The target was a MmcQ/YjbR family DNA-binding protein from Bacteroidota.

Target sequence (residues cited without a prefix): MTLEDLRQTCISLPHVTEDVKYGTDLCFSIGNKIFCGTRIEGPFRTGIKCEESDFAHLVEREGIVPMPRLSKTFWIRIEKANSLTPAEWKNYLRKSYALVLSTLPLKVRQSLK

Starting antibody Fv (heavy chain H: and light chain L:, each numbered sequentially): VH: QITLKESGPTLVKPTQTLTLTCTFSGFPLSTSYTIVSWIRQPPGKALEWLASILYIDLKKNNPSLKSRLTVTKDTSKNQVVLTMTNMDPVDTATYYCARFGLLGGEYYVIAVWGQGTLVTVSS VL: DIQMTQSPSSLSTSVGDRVTITCRASQGIIDLLAWYQQKPGKAPKLLIYAASSLQSGVASRFSGSGSGTDFTFTISSLQPEDVATYFCQQDYEMPYTFGQGTKLEIK

Modelled complex:
């Protein structure tokens, strides 16, 4: 998974916006809430939100850790791109998007139509 | 080793469109994911961020000026271009282009500034 | 948008004195704050990044501290060549915003 591959996967989802945040991260949002952040340059680092069951087994993998200060909301930090297969990357990115979308207020979801 | 140079008109009449070009040396835009930004400073006043471009299709403009600004990247000429419509005397400022750099292996900050070009807007 | 409020707006002091300038962000920005020095007619020069990290080639009398919303810039012993305007800038998110500046002069 390259930065461009990750970017193309994220922006292909409906209503996704891109911003640079936290100094070094390219962040992908739905309804102004981030569902994926990835480092633009330097050592690989990508943060996503997981379901609780996915979080539990993913953080056991080499190169995947609970995201600092966000582990209670099941955010992980992936520090090696090969800790996930290409298929897993697409699956967990789409899941993160769906999880964050589901947290948006009803009015916000309706405005995204 | 990396240098940026702004070029364009130094005098513009009200309502005209300003076009400024930032030319890079020692740094190929075609292979970079870094942020290139335009920033202005009215005489005696604070710096104001205008616009940034990361990829050809990822551009961000200051919301207060959004409809007036266009930023584009021409990787074949190693240039970034700012266009600002409907100029007014209040837009008189020194205009800088700037490049973000990765410092300490972890921090993306504005590390390289162009020399700046004063643009005066008057009739 | 993140507003950066800088204090004082101007400062006049003596060579050898300790100078302190503060910057407050309207929301938490972690440590993603830079300090710049700008002399008349020149582009800003980066002094401090990440709140406290000294840029290469910058004199050790310059330092920074803080995190969250409150940040401090210090010159431990003012030198004649330090006469300039100093700005903070947040690089946490766009739109990038700057403090209004502190003009530093020598008595």
């Amino acid at each position: 998974m390259t930065l461009e591959d990750l970017r193309q996967t994220c922006i292909s989802l409906p209503h996704v916006t891109e911003d640079v945040k936290y100094g070094t991260d390219l962040c992908f949002s739905i309804g102004n809430k981030i569902f994926c952040g990835t480092r633009i340059e330097g050592p690989f680092r990508t943060g996503i939100k997981c379901e609780e069951s996915d979080f539990a087994h993913l953080v056991e993998r080499e190169g995947i850790v609970p995201m600092p200060r966000l582990s209670k909301t099941f955010w992980i930090r992936i520090e090696k791109a090969n800790s996930l297969t290409p298929a897993e990357w697409k699956n967990y990115l789409r899941k993160s998007y769906a999880l964050v979308l589901s947290t948006l207020p009803l009015k916000v979801r309706q405005s995204l139509k | 080793q990396i240098t940026l140079k702004e070029s364009g008109p130094t005098l513009v009449k009200p309502t005209q469109t300003l076009t400024l070009t930032c030319t890079f040396s020692g740094f190929p835009l075609s292979t970079s994911y870094t942020i290139v930004s335009w920033i202005r400073q009215p005489p005696g006043k604070a710096l104001e961020w205008l616009a940034s471009i990361l990829y050809i299709d990822l551009k961000k403009n200051n919301p207060s000026l959004k409809s007036r600004l266009t930023v584009t990247k021409d990787t074949s000429k190693n240039q970034v271009v700012l266009t600002m419509t409907n100029m007014d005397p209040v837009d008189t400022a020194t205009y800088y282009c700037a490049r973000f750099g990765l410092l300490g292996g972890e921090y993306y900050v504005i590390a390289v500034w162009g020399q700046g070009t004063l643009v005066t807007v008057s009739s | 948008d993140i507003q950066m409020t800088q204090s004082p707006s101007s400062l006049s002091t003596s060579v050898g004195d300790r100078v302190t300038i503060t910057c407050r962000a309207s929301q938490g920005i972690i440590d993603l704050l830079a300090w710049y020095q700008q002399k008349p007619g020149k582009a800003p020069k980066l002094l401090i990044y990440a709140a406290s990290s000294l840029q290469s080639g910058v004199a050790s009398r310059f330092s920074g501290s803080g995190s969250g919303t409150d940040f401090t810039f210090t010159i431990s012993s003012l030198q004649p060549e330090d006469v300039a305007t100093y700005f903070c800038q947040q690089d946490y998110e766009m739109p990038y915003t700057f403090g209004q500046g502190t003009k530093l002069e020598i008595k």

All structures and binding changes were computed rather than measured, and reflect how a structure prediction model rated each variant's interface.

Step 1 applied H:Y33W, H:L54Y, L:D91N and L:Y96L to the starting design and was predicted to weaken binding greatly. H:Y33 had rested against target L3, while H:L54 had only grazed V20, L26 and I40. L:D91 and L:Y96 had made marginal contact with G23 and V20, respectively. The variant could not be placed reliably on the target, so its contacts were unknown, though the larger heavy-chain side chains may have crowded the hydrophobic surface. The starting design remained the baseline.

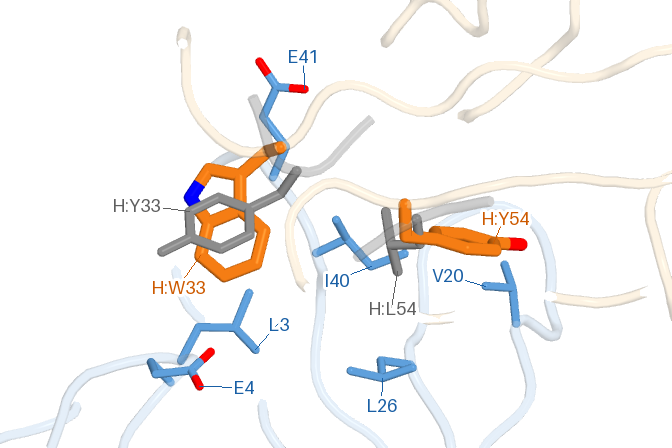
H:Y33W and H:L54Y overlaid on the earlier design's pose near target L3, V20, L26 and I40, with old side chains in gray, new ones in orange and target residues in blue. The close-ups each come from a single predicted structure, whose polar contacts are dashed; the description keeps to bonds found in a majority of the models.

Step 2 paired H:E106W with H:Y108T in CDR-H3, and predicted binding weakened sharply. H:Y108 had lain against T24 and I40 and hydrogen-bonded to E41, whereas H:E106 had only brushed T24. No dependable pose emerged. Threonine could hardly span the same surface as tyrosine, but the bulky tryptophan could equally have been the problem. Neither substitution was kept.

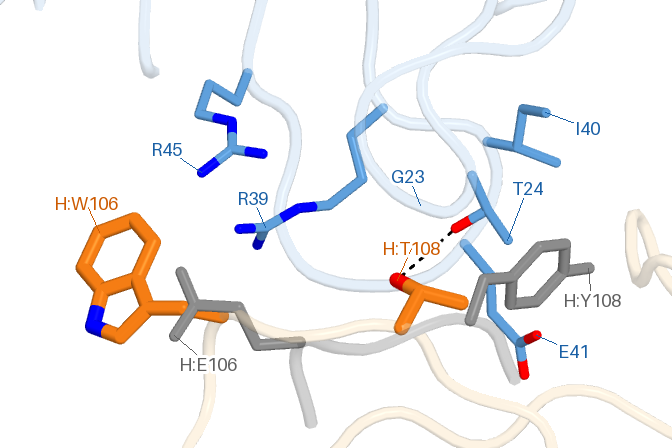
H:Y108T and H:E106W beside target T24, R39, I40 and E41.

In step 3, H:Y55R, H:D57N, L:Y92N and L:E93I were together predicted to weaken binding by a wide margin. In the baseline, L:Y92 had packed against Y22 and shared a backbone hydrogen bond with it, and L:E93 had formed a salt bridge with K21. H:Y55 and H:D57 had scarcely reached L3 and R7. The variant's placement was uncertain, but isoleucine cannot pair with a lysine's charge and asparagine offers little nonpolar surface to a ring, which made the light-chain changes plausible causes. The set was dropped.

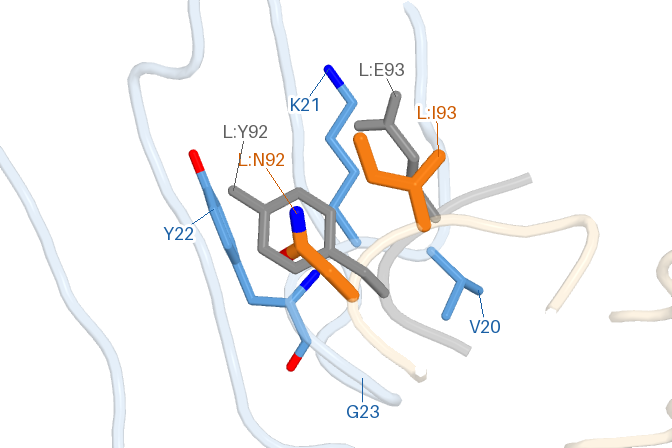
L:Y92N and L:E93I with target V20, K21, Y22 and G23.

Step 4 combined H:D57N, H:L58F, H:E106D and L:Y92L, which were predicted to strengthen binding. Where H:L58 had packed only against E18, the phenylalanine spread across R7, E18, D19, V20 and L26. H:N57 replaced a glancing contact with R7 by backbone hydrogen bonds to the helical residues E4 and R7, along with packing and further hydrogen bonding at E4. A neutral amide probably sat more easily beside that glutamate than an aspartate had.

H:D106 formed a salt bridge with R39 that the longer glutamate had not made, and L:L92 preserved both the packing and the backbone bond at Y22. Nearby, H:I56 settled against L3 and H:G105 gained a backbone hydrogen bond to R39. No substitution could be credited alone, and all four entered the baseline.

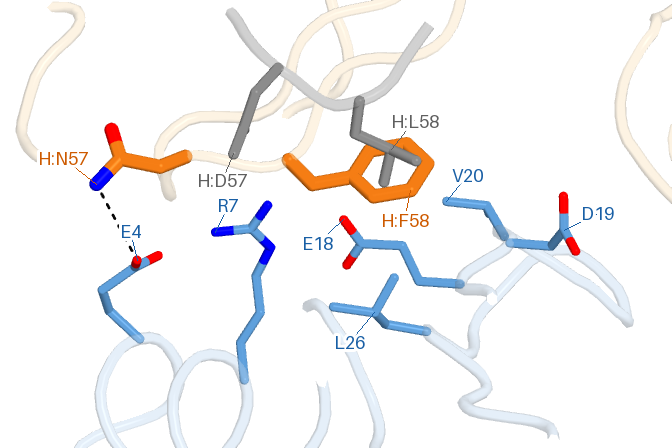
H:L58F and H:D57N among target E4, R7, E18, D19, V20 and L26.

Step 5 introduced H:N57D and H:F58S, for a large predicted weakening of binding. The variant had no trustworthy pose. Serine was presumably too small to cover the patch around V20 and L26 that the phenylalanine had occupied, and aspartate put a negative charge back beside E4. The result suggested that this CDR-H2 pair mattered, without separating the two positions. The baseline was unchanged.

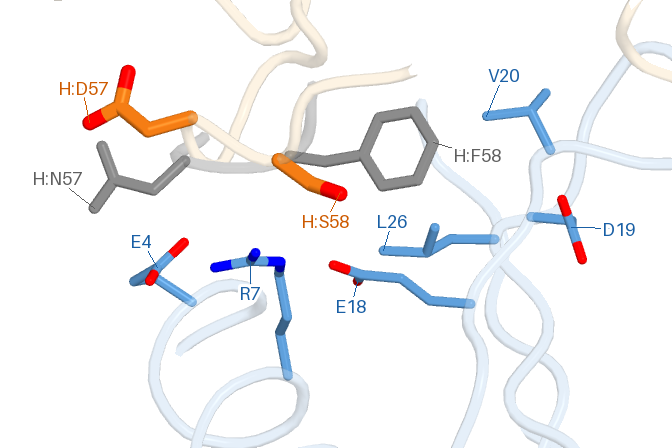
H:F58S and H:N57D overlaid on the earlier design's pose, with target E4, R7, E18, V20 and L26.

Step 6 made H:Y55W, H:I56H, H:F58D and L:L32W, and binding was predicted to weaken severely. H:Y55 had hydrogen-bonded to the I40 backbone, H:I56 had leaned on L3 and E4, and L:L32 had sat against Y22. The new contacts could not be determined with confidence. An aspartate at H:58 would both remove the ring and face the acidic E18 and D19, a likely penalty, although the other substitutions may have contributed. None was retained.

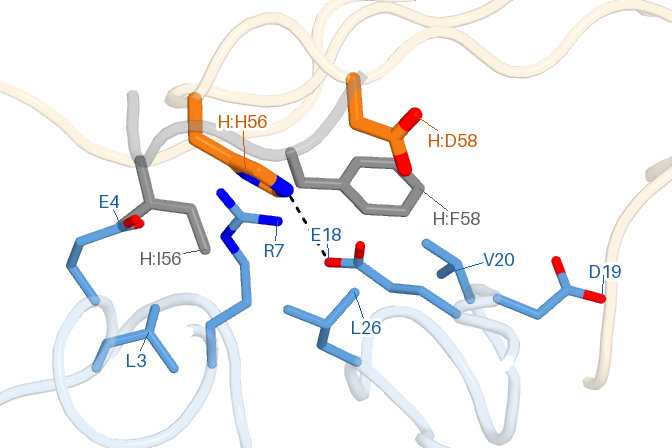
H:F58D and H:I56H near target L3, E4, E18, D19 and V20.

In step 7, H:D106N and L:D91N were predicted to strengthen binding. H:N106 gave up the salt bridge with R39 and only skimmed that residue and T24. L:N91 lay lightly against Y22 and G23, much as the aspartate had against G23. These contacts did not explain the gain. Both substitutions removed a negative charge, which may have suited a site rich in acidic residues, and both were carried forward.

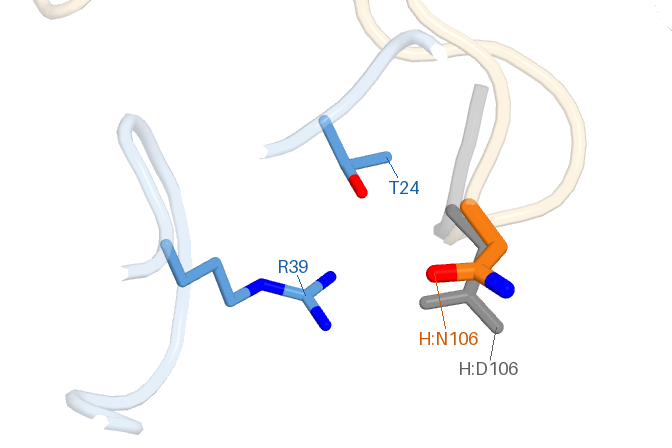
H:D106N with target T24 and R39.

Step 8 changed CDR-H1 with H:Y33P and H:I35L, and predicted binding strengthened. H:Y33 had by then been packing against E41, and proline kept that contact. H:I35 had faintly touched V20 and I40, while leucine made no consistent contact, and H:Y108 lost its hydrogen bond to E41. Nothing in these contacts accounted for the improvement, though proline may have stiffened the loop in a useful shape. This variant became the baseline.

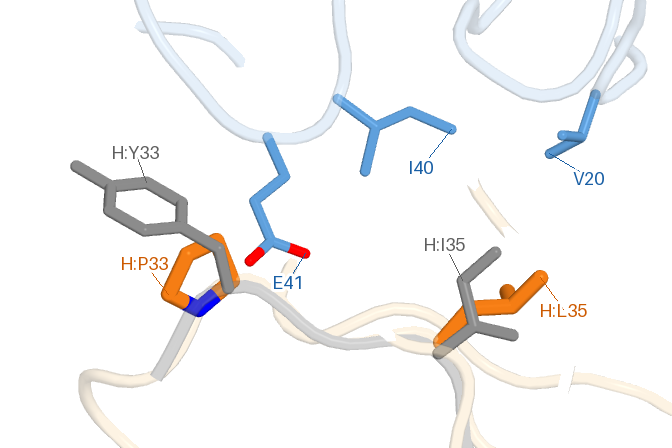
H:Y33P and H:I35L near target V20, I40 and E41.

Step 9 brought in H:L54M, H:Y108R, L:L32E and L:E93Y, a set predicted to weaken binding substantially. Methionine still packed against I40. Arginine at H:108 retained only the packing at G23, losing the tyrosine's backbone bond there and its contacts with I40 and E41. L:E32 hardly reached Y22, and L:Y93 lay against K21 without a salt bridge. H:I56 also lost contact with E4. The cost probably came from several of these losses, and the baseline stood.

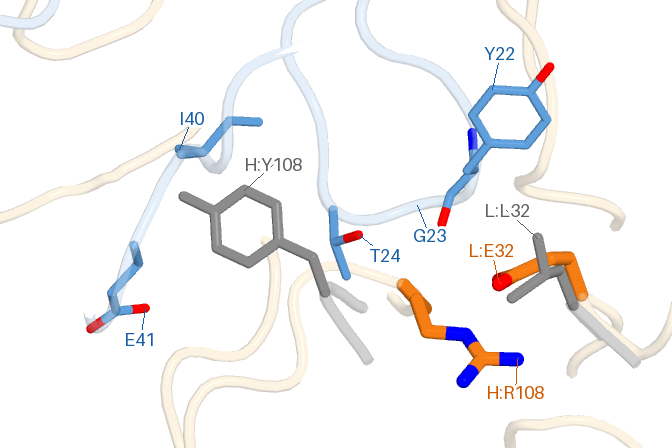
H:Y108R and L:L32E with target Y22, G23, T24, I40 and E41.

Step 10 tested L:L32D and L:L92M, which were predicted to weaken binding. Methionine preserved the packing and backbone bond at Y22, but aspartate only grazed Y22 and G23. H:Y108 also traded its backbone bond with G23 for packing at T24. Placing a short, charged side chain where leucine had covered the Y22 ring seemed the likelier cause. The pair was discarded.

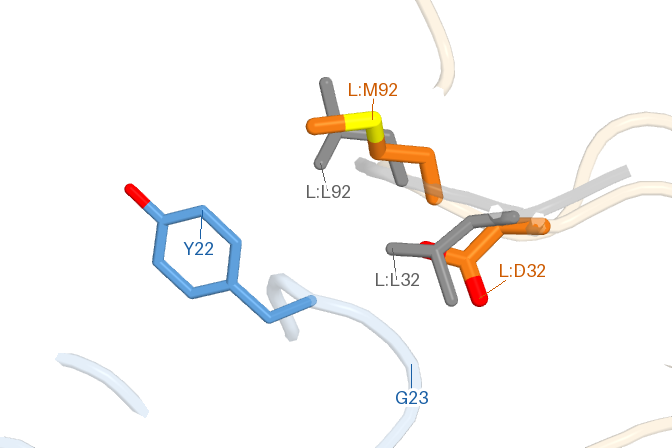
L:L92M and L:L32D beside target Y22 and G23.

With H:G101M, L:L32N, L:E93Q and L:M94L in step 11, predicted binding became far weaker. H:M101 lost the glycine's faint contact with E41, L:N32 loosened the packing at Y22, and L:Q93 touched K21 without pairing with its charge. L:L94 stayed against V20 and added a backbone hydrogen bond to it. L:L92 gained a backbone bond to G23, while H:Y108 shifted from G23 to T24. The new bonds apparently could not offset the losses, including those at K21 and Y22, and nothing was kept.

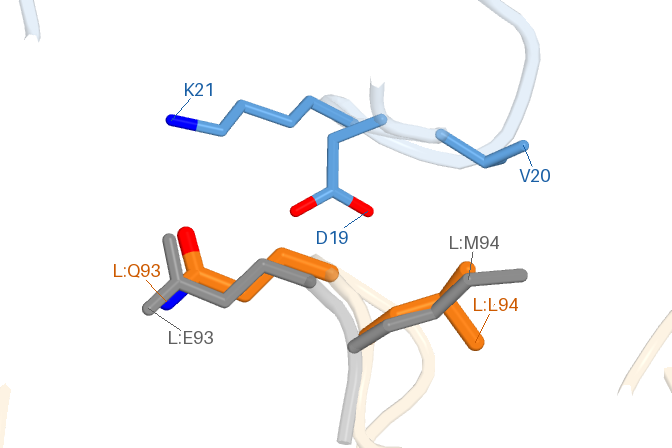
L:M94L and L:E93Q along target D19, V20 and K21.

Step 12, comprising H:I56L and H:Y107T, was predicted to weaken binding. Leucine stayed against L3 and gained a backbone hydrogen bond to R7, but left E4. Its neighbours lost contacts too: H:Y55 released L3 and the I40 backbone, and H:N57 lost its backbone bond to E4. H:T107 gave up light contacts with G23 and T24, while H:Y108 picked up packing at T24. Isoleucine's beta-branched shape may have helped to seat CDR-H2 against the helix. The baseline was retained.

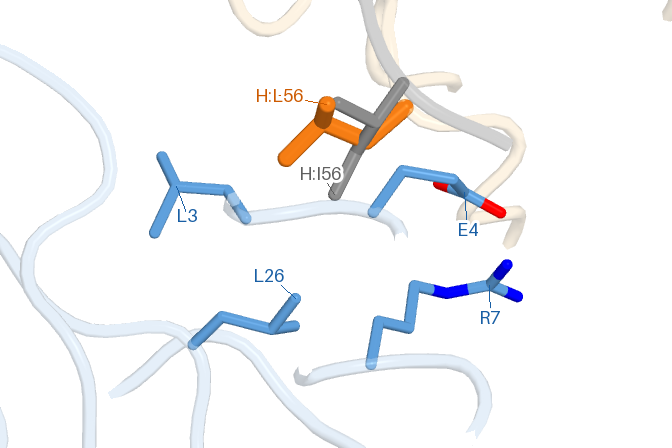
H:I56L with target L3, E4, R7 and L26.

Step 13 applied H:L54I, H:I56H, H:N106D and L:I30Y, and the prediction was for weaker binding. H:I54 still met I40, and L:Y30 packed against Y22, which isoleucine had only brushed. H:D106 formed salt bridges with R39 and R45, where the baseline asparagine had hydrogen-bonded to R39. Contacts also appeared between H:R99 and E41, H:F58 and R7, and H:Y108 and T24.

However, H:H56 came away from L3 and E4, H:P33 left E41, and the hydrogen bonds from H:Y55 to I40 and from the H:N57 backbone to E4 disappeared. As in step 12, a loosened CDR-H2 may have outweighed gains elsewhere. The variant was set aside.

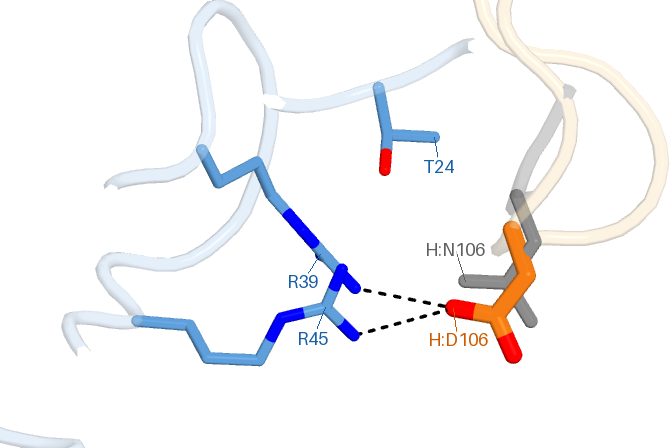
H:N106D near target T24, R39 and R45.

Step 14 altered CDR-H3 with H:F100N, H:G101E, H:N106D and H:Y108A, which together were predicted to strengthen binding. H:D106 restored the salt bridge with R39. H:N100 just reached G23, where phenylalanine had made no stable contact, and H:E101 lost the glycine's slight touch on E41. Alanine at H:108 packed only against T24, giving up the tyrosine's contacts with G23, I40 and E41, and H:Y55 lost its bond to the I40 backbone. The contacts explained this result poorly, especially as step 7 had improved while losing the same salt bridge. Smaller side chains may have let the loop settle more easily. All four substitutions joined the baseline.

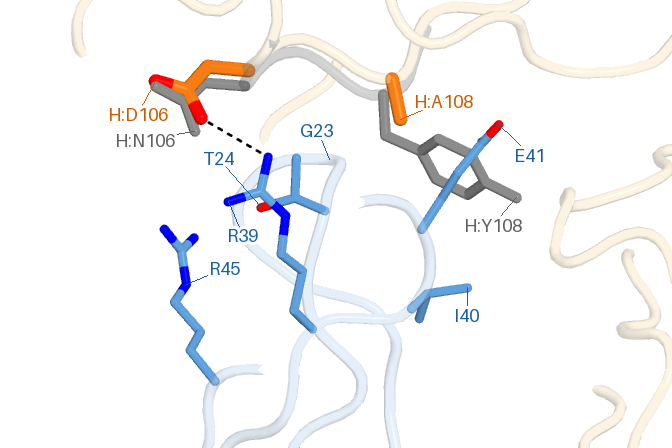
H:Y108A and H:N106D among target G23, T24, R39, I40 and E41.

In step 15, H:K60N, H:Y107N, L:L92E and L:Y96M were predicted to weaken binding greatly. H:K60 had formed a salt bridge with D19 and a hydrogen bond to the E18 backbone, whereas the shorter, neutral asparagine only hydrogen-bonded to D19. H:N107 still skimmed T24, L:E92 kept the contacts with Y22, and L:M96 lost a marginal contact with V20. H:N57 also lost its backbone bond to R7. Removing a positive charge from beside the acidic strand was a plausible cause, though it was not tested alone. The baseline did not change.

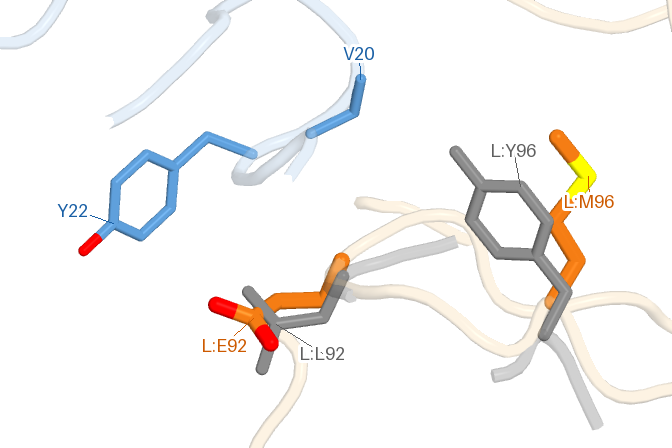
L:L92E and L:Y96M with target V20 and Y22.

The best design was the one from step 14, which had a confidently modelled interface and was predicted to bind far more strongly than the start. It carried H:Y33P, H:I35L, H:D57N, H:L58F, H:F100N, H:G101E, H:E106D, H:Y108A, L:D91N and L:Y92L.

Final sequence: VH: QITLKESGPTLVKPTQTLTLTCTFSGFPLSTSPTLVSWIRQPPGKALEWLASILYINFKKNNPSLKSRLTVTKDTSKNQVVLTMTNMDPVDTATYYCARNELLGGDYAVIAVWGQGTLVTVSS VL: DIQMTQSPSSLSTSVGDRVTITCRASQGIIDLLAWYQQKPGKAPKLLIYAASSLQSGVASRFSGSGSGTDFTFTISSLQPEDVATYFCQQNLEMPYTFGQGTKLEIK

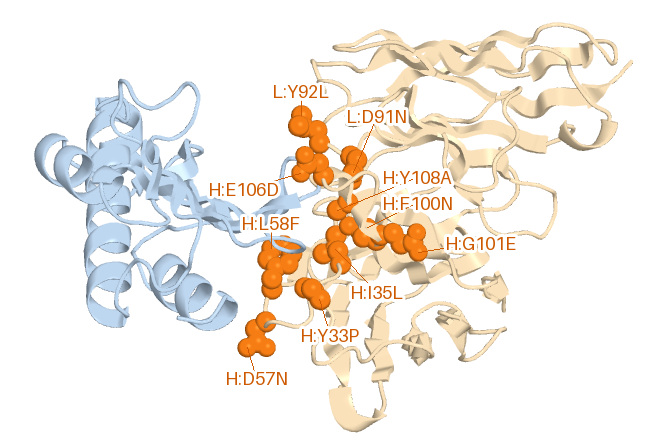
The whole final complex, with the target in pale blue, the binder in pale orange and side chains that differ from the start as orange spheres.

Because every step changed several residues, the preferences at single positions remained inferences. The predictions favored a CDR-H2 seated closely against the target's helix and strand. That meant a beta-branched hydrophobic residue at H:56 against L3 and E4, a neutral amide at H:57 for E4 and R7, an aromatic ring at H:58 over E18 to V20 and L26, and a lysine at H:60 for D19. H:L54 and H:Y55 added packing at I40 and L3. On the light chain, the predictions favored leucines at L:32 and L:92 around Y22, an acid at L:93 opposite K21 and a nonpolar side chain at L:94 against V20, with backbone hydrogen bonds from L:91 and L:92 to G23 and Y22.

CDR-H3 appeared more permissive, with either aspartate or asparagine at H:106 facing R39, and alanine at H:108 in the best design. The changes the predictions argued against were small polar or acidic residues at H:58, leucine or histidine at H:56, polar or bulky residues at L:32, threonine or arginine at H:108, and loss of the charge at H:60 or L:93.